Interviewer: What is the starting design, and how does it sit?

Designer: It is a nanobody against a ChrR-like cupin domain-containing protein from Pseudomonadota. Every structure and binding effect here comes from computation rather than measurement.

Interviewer: Here are the sequences, each numbered sequentially rather than by an antibody scheme.

Target: MLKTSRGPIEMEPFDLDTGWTELPGFPEGLLVKFLADDLDEEAKSGARTRLVKFTPGAFTTHPLVHDYWEEVVLLRGTLRLSTGAPQGADTALTYSCRPPGTSHGPFRSDEGCILLEFQYYLR

Nanobody: EVQLVESGGGLVQAGGSLRLSCVASGIIVESASLAWYRQPPGNERDWVATIGKDTKHYADSVKGRFTVSRDNAKNTLYLQMNSLEPEDTATYYCWDPKNDIWGQGTLVTVSS

The predicted pose of the binder on its target:
């Protein structure tokens, strides 16, 4: 369990090169690291801030739907929908906001990318 | 080269059952992540089911009624569809997301 949920964190350095682990339940090449991890899906409470990395050619297989809010910033690289029209970011520094129940994906990143994700329940 | 060929579609009464097949060549179905999508008339393709290495996932609209499976000896992906409803009427496609290859589709029509 991460210990960031109880106290403030101020200007804590992090990097984009190390500390990646596999994102469970996804194909190879989907990696994650947590900046704060206090989301409780059973209790429908809390918030989580994490980074997700697609290695080059990595993909997801189907759309996802969450019962929490999700905001996503594409920090580096490109990301596109795997199905249908070329809808996606062909440059970094894009923003997505998904209210609960919003279907998204599947996604693919031909050159690789890094996402910053904020996931939370509103009271 | 990767090819996916769907079959097993047809006309069926509401409440009935149908099994779709997707025969693959150029990939090994046993180790692949593969998905079923469907395109209702006049609509975009919708996700139906995914089979991964050790996982199966289903759209909410089909949970409990549809089952995805594979037969490794035949290199074939299946979609068992039970308790069919008119809203299940669509062209059904299998998809290999790794190679971005779609099959040609098989039409399922569910009559009331």
């Amino acid at each position: 369990m991460l210990k960031t949920s109880r106290g403030p964190i101020e200007m804590e350095p992090f990097d984009l090169d190390t500390g990646w682990t596999e994102l469970p339940g996804f194909p190879e090449g989907l990696l994650v690291k947590f900046l704060a991890d206090d989301l409780d899906e059973e209790a429908k409470s809390g918030a989580r801030t994490r980074l997700v990395k697609f290695t080059p050619g990595a993909f997801t297989t189907h759309p996802l739907v969450h019962d929490y809010w999700e905001e996503v910033v594409l920090l580096r690289g490109t990301l596109r929908l795997s199905t249908g029209a070329p809808q996606g970011a062909d440059t970094a520094l894009t923003y997505s906001c998904r209210p609960p129940g919003t279907s998204h994906g599947p996604f693919r990143s031909d050159e690789g990318c890094i996402l910053l994700e904020f996931q939370y329940y509103l009271r | 080269e990767v090819q996916l060929v769907e079959s097993g579609g047809g006309l069926v009464q509401a409440g009935g059952s149908l099994r779709l097949s997707c025969v693959a060549s150029g990939i090994i179905v046993e180790s692949a992540s593969l998905a079923w999508y469907r395109q209702p008339p006049g609509n975009e393709r919708d996700w139906v089911a995914t089979i991964g290495k050790d996982t199966k996932h289903y759209a909410d609209s089909v949970k409990g009624r549809f089952t995805v499976s594979r037969d490794n000896a035949k290199n074939t992906l299946y979609l068992q569809m039970n308790s069919l409803e008119p809203e299940d009427t669509a062209t059904y496609y299998c998809w290999d997301p790794k190679n971005d290859i779609w099959g040609q589709g098989t039409l399922v029509t569910v009559s009331s």

Which residues meet?

Designer: The nanobody's CDR3 lays Trp95 against the target's Thr61, Ser82, Thr83 and Pro106. Its Pro97 and Lys98 rest on target Phe59 and hydrogen-bond through their backbones to Arg108. In CDR2, Thr50 and His57 meet target His62, while framework Trp47 covers target His62 and Pro63, and Tyr37 touches target Thr83.

Interviewer: Taking the nanobody's edits in turn, what does serine 33 to phenylalanine do in CDR1?

Designer: It is predicted to bind more tightly and becomes the baseline. Serine only grazes target Thr61, whereas phenylalanine packs against both Thr61 and Pro27. The ring probably covers nonpolar surface that serine cannot reach.

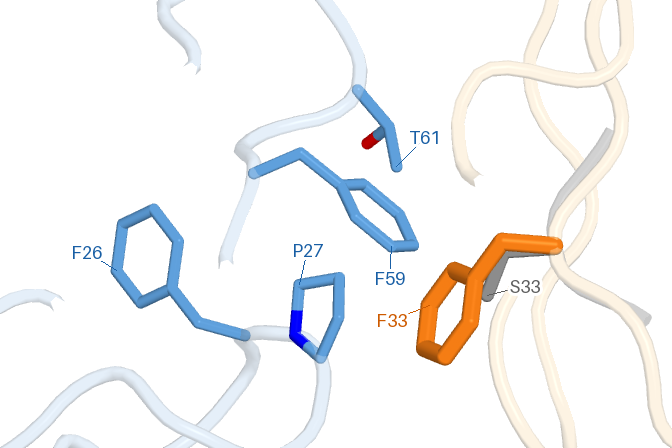
Serine 33 to phenylalanine near target Pro27 and Thr61, with the old side chain gray, the new one orange and target residues blue. These views use one predicted model apiece and draw its polar contacts as dashes; the text follows the consensus of the predictions, so the two can differ.

Interviewer: And tryptophan 95 to histidine in CDR3?

Designer: The prediction is essentially unchanged, so Trp95 stays. Histidine gives up the packing on target Ser82, Thr83 and Pro106, and the nanobody's Tyr37 leaves Thr83. The contacts don't explain why this costs nothing.

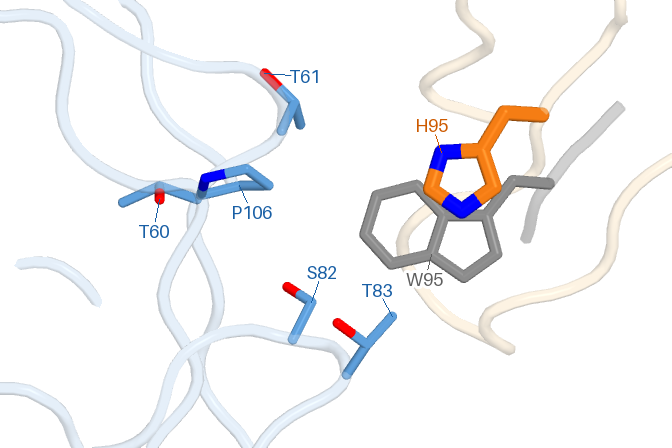
Tryptophan 95 to histidine beside target Ser82, Thr83 and Pro106.

Interviewer: What about phenylalanine 33 to glutamine?

Designer: That comes out behind in the prediction. Glutamine keeps target Pro27 but loses Thr61. The nanobody's Tyr37 gains a hydrogen bond to the Thr61 backbone and Trp95 packs on that residue, yet these apparently cannot replace the ring.

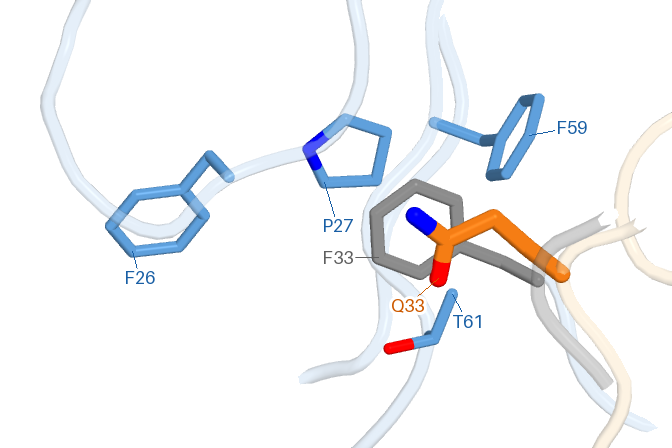
Phenylalanine 33 to glutamine near target Pro27 and Thr61.

Interviewer: Back in CDR3, lysine 98 to isoleucine?

Designer: The calculation strongly disfavors it. Lysine lies against target Phe59, with its backbone bonded to Arg108, while the variant has no reliable placement. A branched, nonpolar side chain may disturb this loop, but that is a guess.

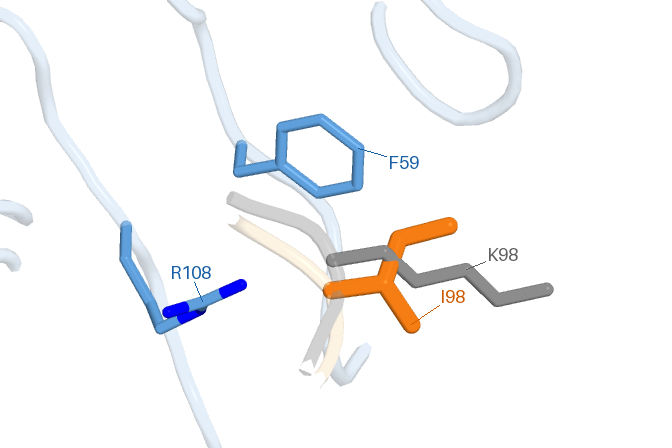
Lysine 98 to isoleucine beside target Phe59 and Arg108.

Interviewer: How does phenylalanine 33 to tyrosine fare?

Designer: It is predicted to be tolerated, without gain, so Phe33 remains. Both rings pack on target Pro27 and Thr61, suggesting that the ring matters and the hydroxyl adds little.

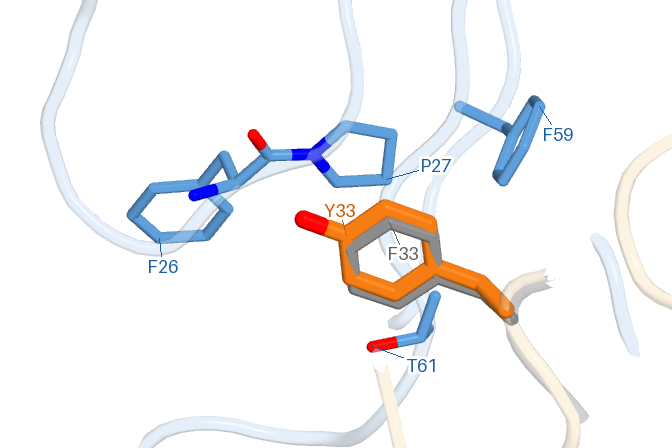
Phenylalanine 33 to tyrosine near target Pro27 and Thr61.

Interviewer: Now alanine 35 to serine in CDR1, with threonine 50 to isoleucine in CDR2?

Designer: The pair underperforms in silico. Serine loses alanine's faint touch on target Thr61. Isoleucine packs on target Thr61 and His62 but lacks the hydroxyl with which threonine can hydrogen-bond to His62. That lost bond may matter, though the edits can't be separated.

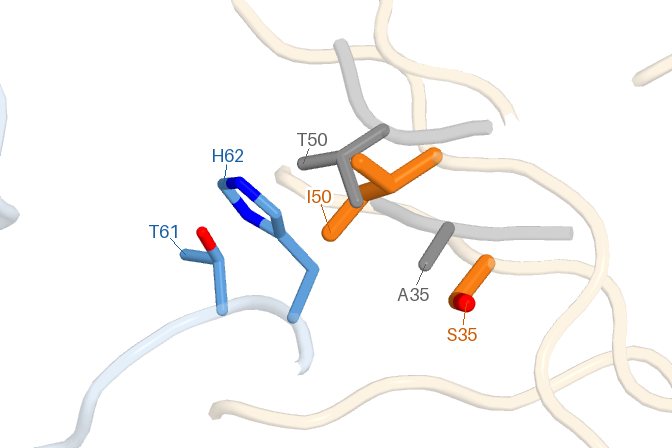
Alanine 35 to serine and threonine 50 to isoleucine beside target Thr61 and His62.

Interviewer: What happens with proline 97 to isoleucine in CDR3?

Designer: The calculation favors it, making it the new baseline. Like proline, isoleucine packs on target Phe59 and Thr61 and keeps the backbone bond to Arg108. The nanobody's Phe33 now also reaches Phe59, and Thr50 shifts from target His62 to Thr61, hydrogen-bonding to its backbone. Isoleucine may let these nonpolar surfaces fit more snugly.

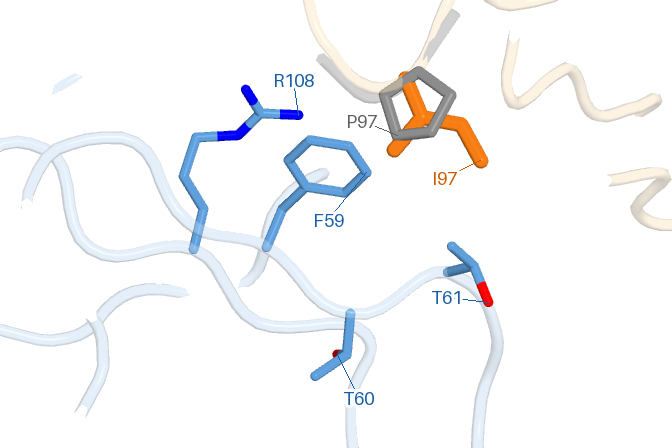
Proline 97 to isoleucine near target Phe59, Thr61 and Arg108.

Interviewer: Threonine 50 to lysine, together with isoleucine 97 to tyrosine?

Designer: This is predicted to be severely damaging. Both original residues sit against target Thr61, and the variant finds no convincing pose. The larger replacements may crowd that area, but either could be responsible.

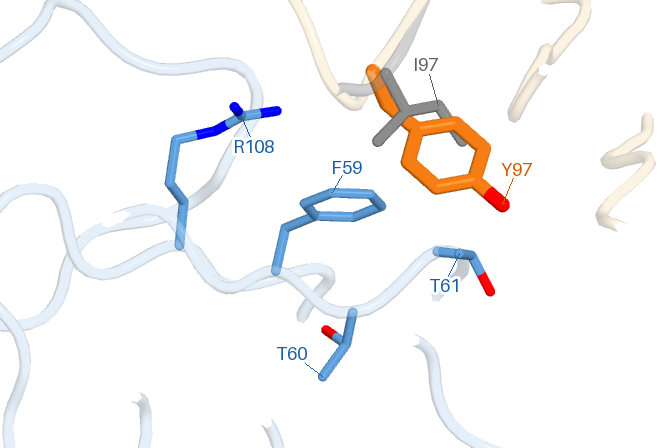
Isoleucine 97 to tyrosine, overlaid on the earlier design's pose, near target Phe59, Thr61 and Arg108.

Interviewer: And isoleucine 97 to methionine with lysine 98 to glutamine?

Designer: Together they are predicted to bind more weakly. Methionine preserves isoleucine's contacts, but glutamine only brushes target Gly57, Phe59 and Arg108, where lysine packs on Phe59. The nanobody's Trp95 also leaves target Pro106. Looser packing is a plausible cause, though neither edit is isolated.

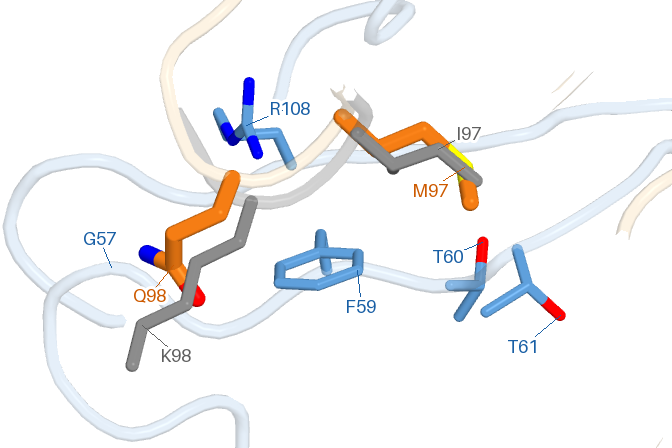
Isoleucine 97 to methionine and lysine 98 to glutamine near target Gly57, Phe59 and Arg108.

Interviewer: What about tryptophan 95 to histidine with isoleucine 97 to glutamate?

Designer: They come out level in the prediction, and the baseline holds. Histidine makes no lasting contact, glutamate keeps target Phe59 and Arg108 but loses Thr61, and the nanobody's Lys98 leaves Phe59. Possibly in compensation, its Asp100 forms a salt bridge with target Arg80, while its Arg45 and Trp47 reach target Thr83 and Pro106, respectively.

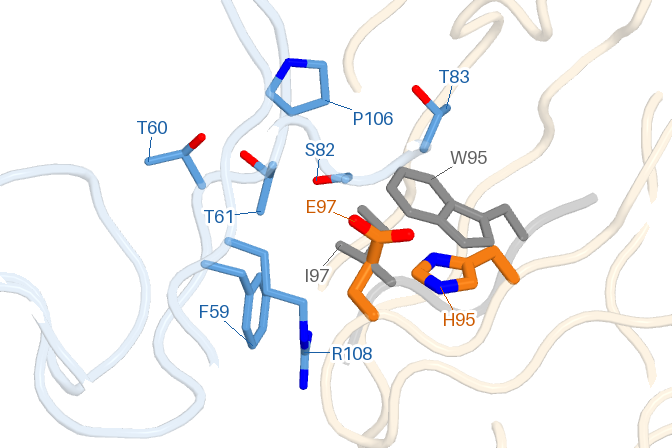
Tryptophan 95 to histidine and isoleucine 97 to glutamate near target Phe59, Thr83, Pro106 and Arg108.

Interviewer: Isoleucine 97 to arginine?

Designer: It falls far behind in the prediction. Isoleucine's fit against target Phe59 and Thr61 gives way to no dependable pose. A long, positive side chain near target Arg108 could bring both crowding and repulsion.

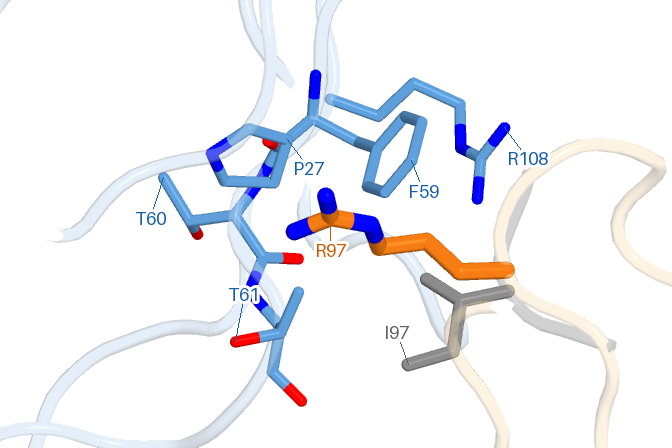
Isoleucine 97 to arginine, overlaid on the earlier design's pose, near target Phe59, Thr61 and Arg108.

Interviewer: How about phenylalanine 33 to glycine, with aspartate 100 to glycine in CDR3?

Designer: That variant is predicted to bind much more weakly. Position 33 loses target Pro27, Phe59 and Thr61, while position 100 goes from skimming target Ser82 and Arg108 to skimming only Arg108. The missing ring is the likelier cause, although the other glycine may contribute.

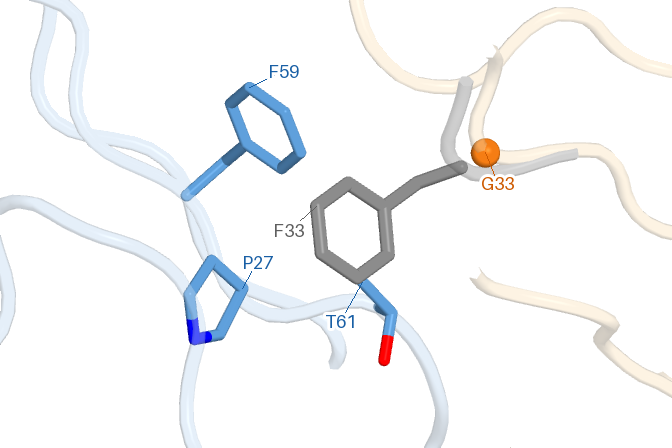
Phenylalanine 33 to glycine near target Pro27, Phe59 and Thr61.

Interviewer: Phenylalanine 33 to glutamine again, now with Ile97 present?

Designer: It again underperforms in silico. Glutamine holds target Thr61 but loses Pro27 and Phe59. A flexible amide seems a poor substitute for a broad ring.

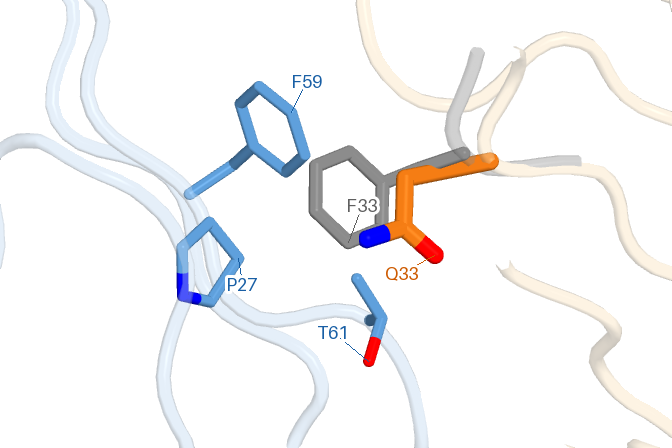
Phenylalanine 33 to glutamine near target Pro27, Phe59 and Thr61.

Interviewer: And phenylalanine 33 to glutamate?

Designer: The calculation disfavors that too. Glutamate reaches target Phe59 and Thr61 but not Pro27, and this largely nonpolar patch probably offers its charge little.

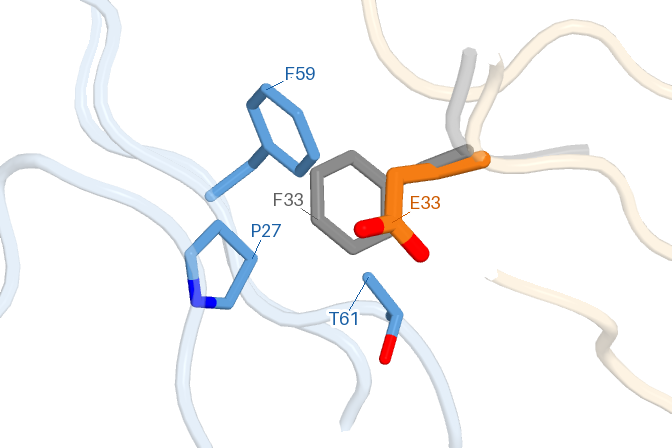
Phenylalanine 33 to glutamate near target Pro27, Phe59 and Thr61.

Interviewer: In CDR2, histidine 57 to tyrosine?

Designer: Predicted binding is about the same, so His57 is kept. Either ring rests on target His62, and the larger one finds no further partner.

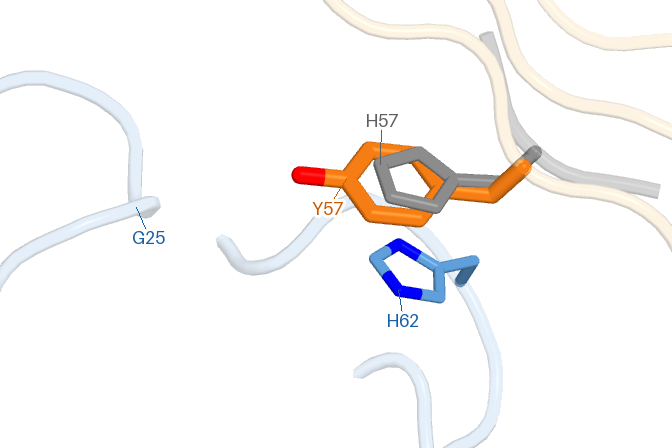
Histidine 57 to tyrosine near target Gly25 and His62.

Interviewer: What does isoleucine 97 to threonine do?

Designer: It is predicted to be damaging. Threonine retains target Phe59 and the backbone bond to Arg108 but loses Thr61. It is branched like isoleucine, yet smaller and more polar, so it probably fills the space less well.

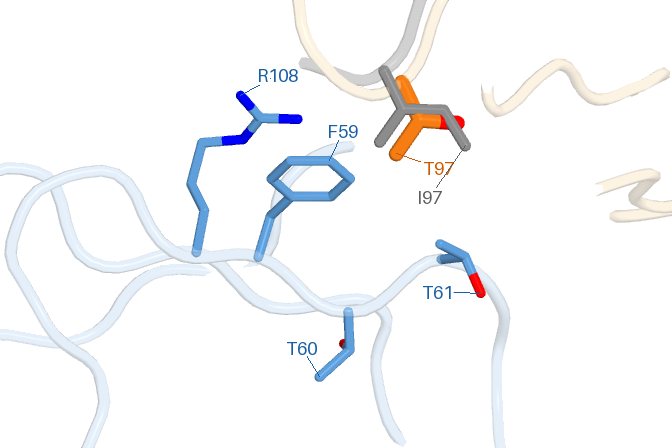
Isoleucine 97 to threonine near target Phe59, Thr61 and Arg108.

Interviewer: Glycine 52 to aspartate in CDR2, with tryptophan 95 to tyrosine?

Designer: This pair outperforms the baseline in silico and replaces it. Position 52 has no stable target contact either way. Tyrosine keeps target Ser82 but gives up Thr83 and Pro106, while the nanobody's Asp100 forms a salt bridge with target Arg80 and packs on Arg108. A smaller ring might let CDR3 settle differently, but neither edit can be credited alone.

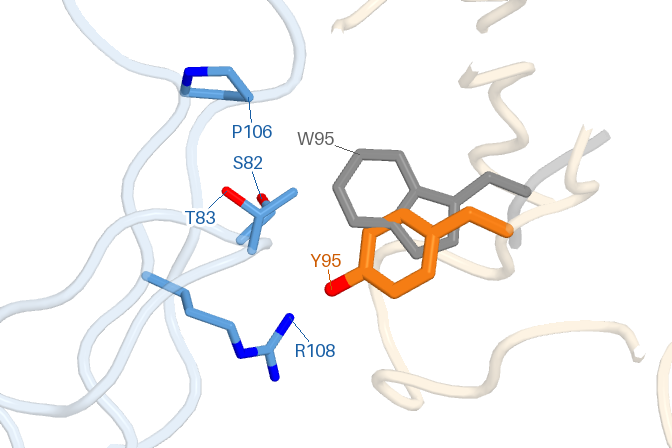
Tryptophan 95 to tyrosine near target Ser82, Thr83, Pro106 and Arg108.

Interviewer: And aspartate 100 to glutamate?

Designer: The calculation is indifferent, so Asp100 stays. The longer acid keeps the salt bridge to target Arg80 and adds one to Arg108. The nanobody's Tyr95 trades packing on target Ser82 for a hydrogen bond to its backbone and packing on Thr83. Extra charge pairing may bring little when it must compete with water.

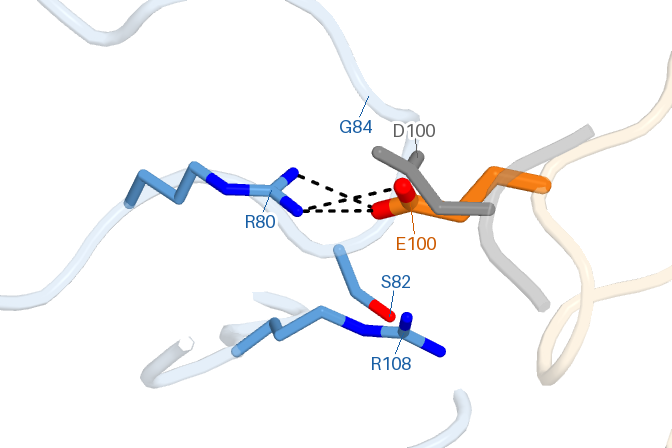
Aspartate 100 to glutamate near target Arg80, Ser82 and Arg108.

Interviewer: Which design is best overall?

Designer: The one carrying Phe33, Asp52, Tyr95 and Ile97. It is predicted to bind much more tightly than the start, with a confidently modelled interface.

Its sequence is: EVQLVESGGGLVQAGGSLRLSCVASGIIVESAFLAWYRQPPGNERDWVATIDKDTKHYADSVKGRFTVSRDNAKNTLYLQMNSLEPEDTATYYCYDIKNDIWGQGTLVTVSS

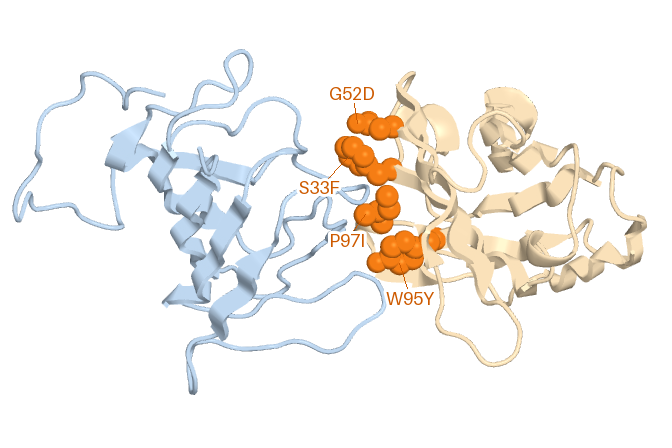
The whole final complex, with the target pale blue, the nanobody pale orange and side chains that differ from the start as orange spheres.

Interviewer: What does this target want from a binder?

Designer: The predictions favor nonpolar cover over target Pro27, Phe59 and Thr61, from an aromatic ring at nanobody position 33 and isoleucine at 97. They favor keeping Lys98 against target Phe59, the CDR3 backbone bonded to Arg108, and Thr50 beside Thr61. Around that core, an acid at nanobody position 100 pairs with target Arg80, Trp47 and a ring at 57 cover target His62, and framework residues meet Thr83. Position 95 is more forgiving, with tyrosine favored in company with Asp52.

The predictions argue against glutamine or glutamate at 33, threonine or arginine at 97, and isoleucine at 98. They also disfavor stripping positions 33 and 100 to glycine together, or enlarging 50 and 97 together to lysine and tyrosine.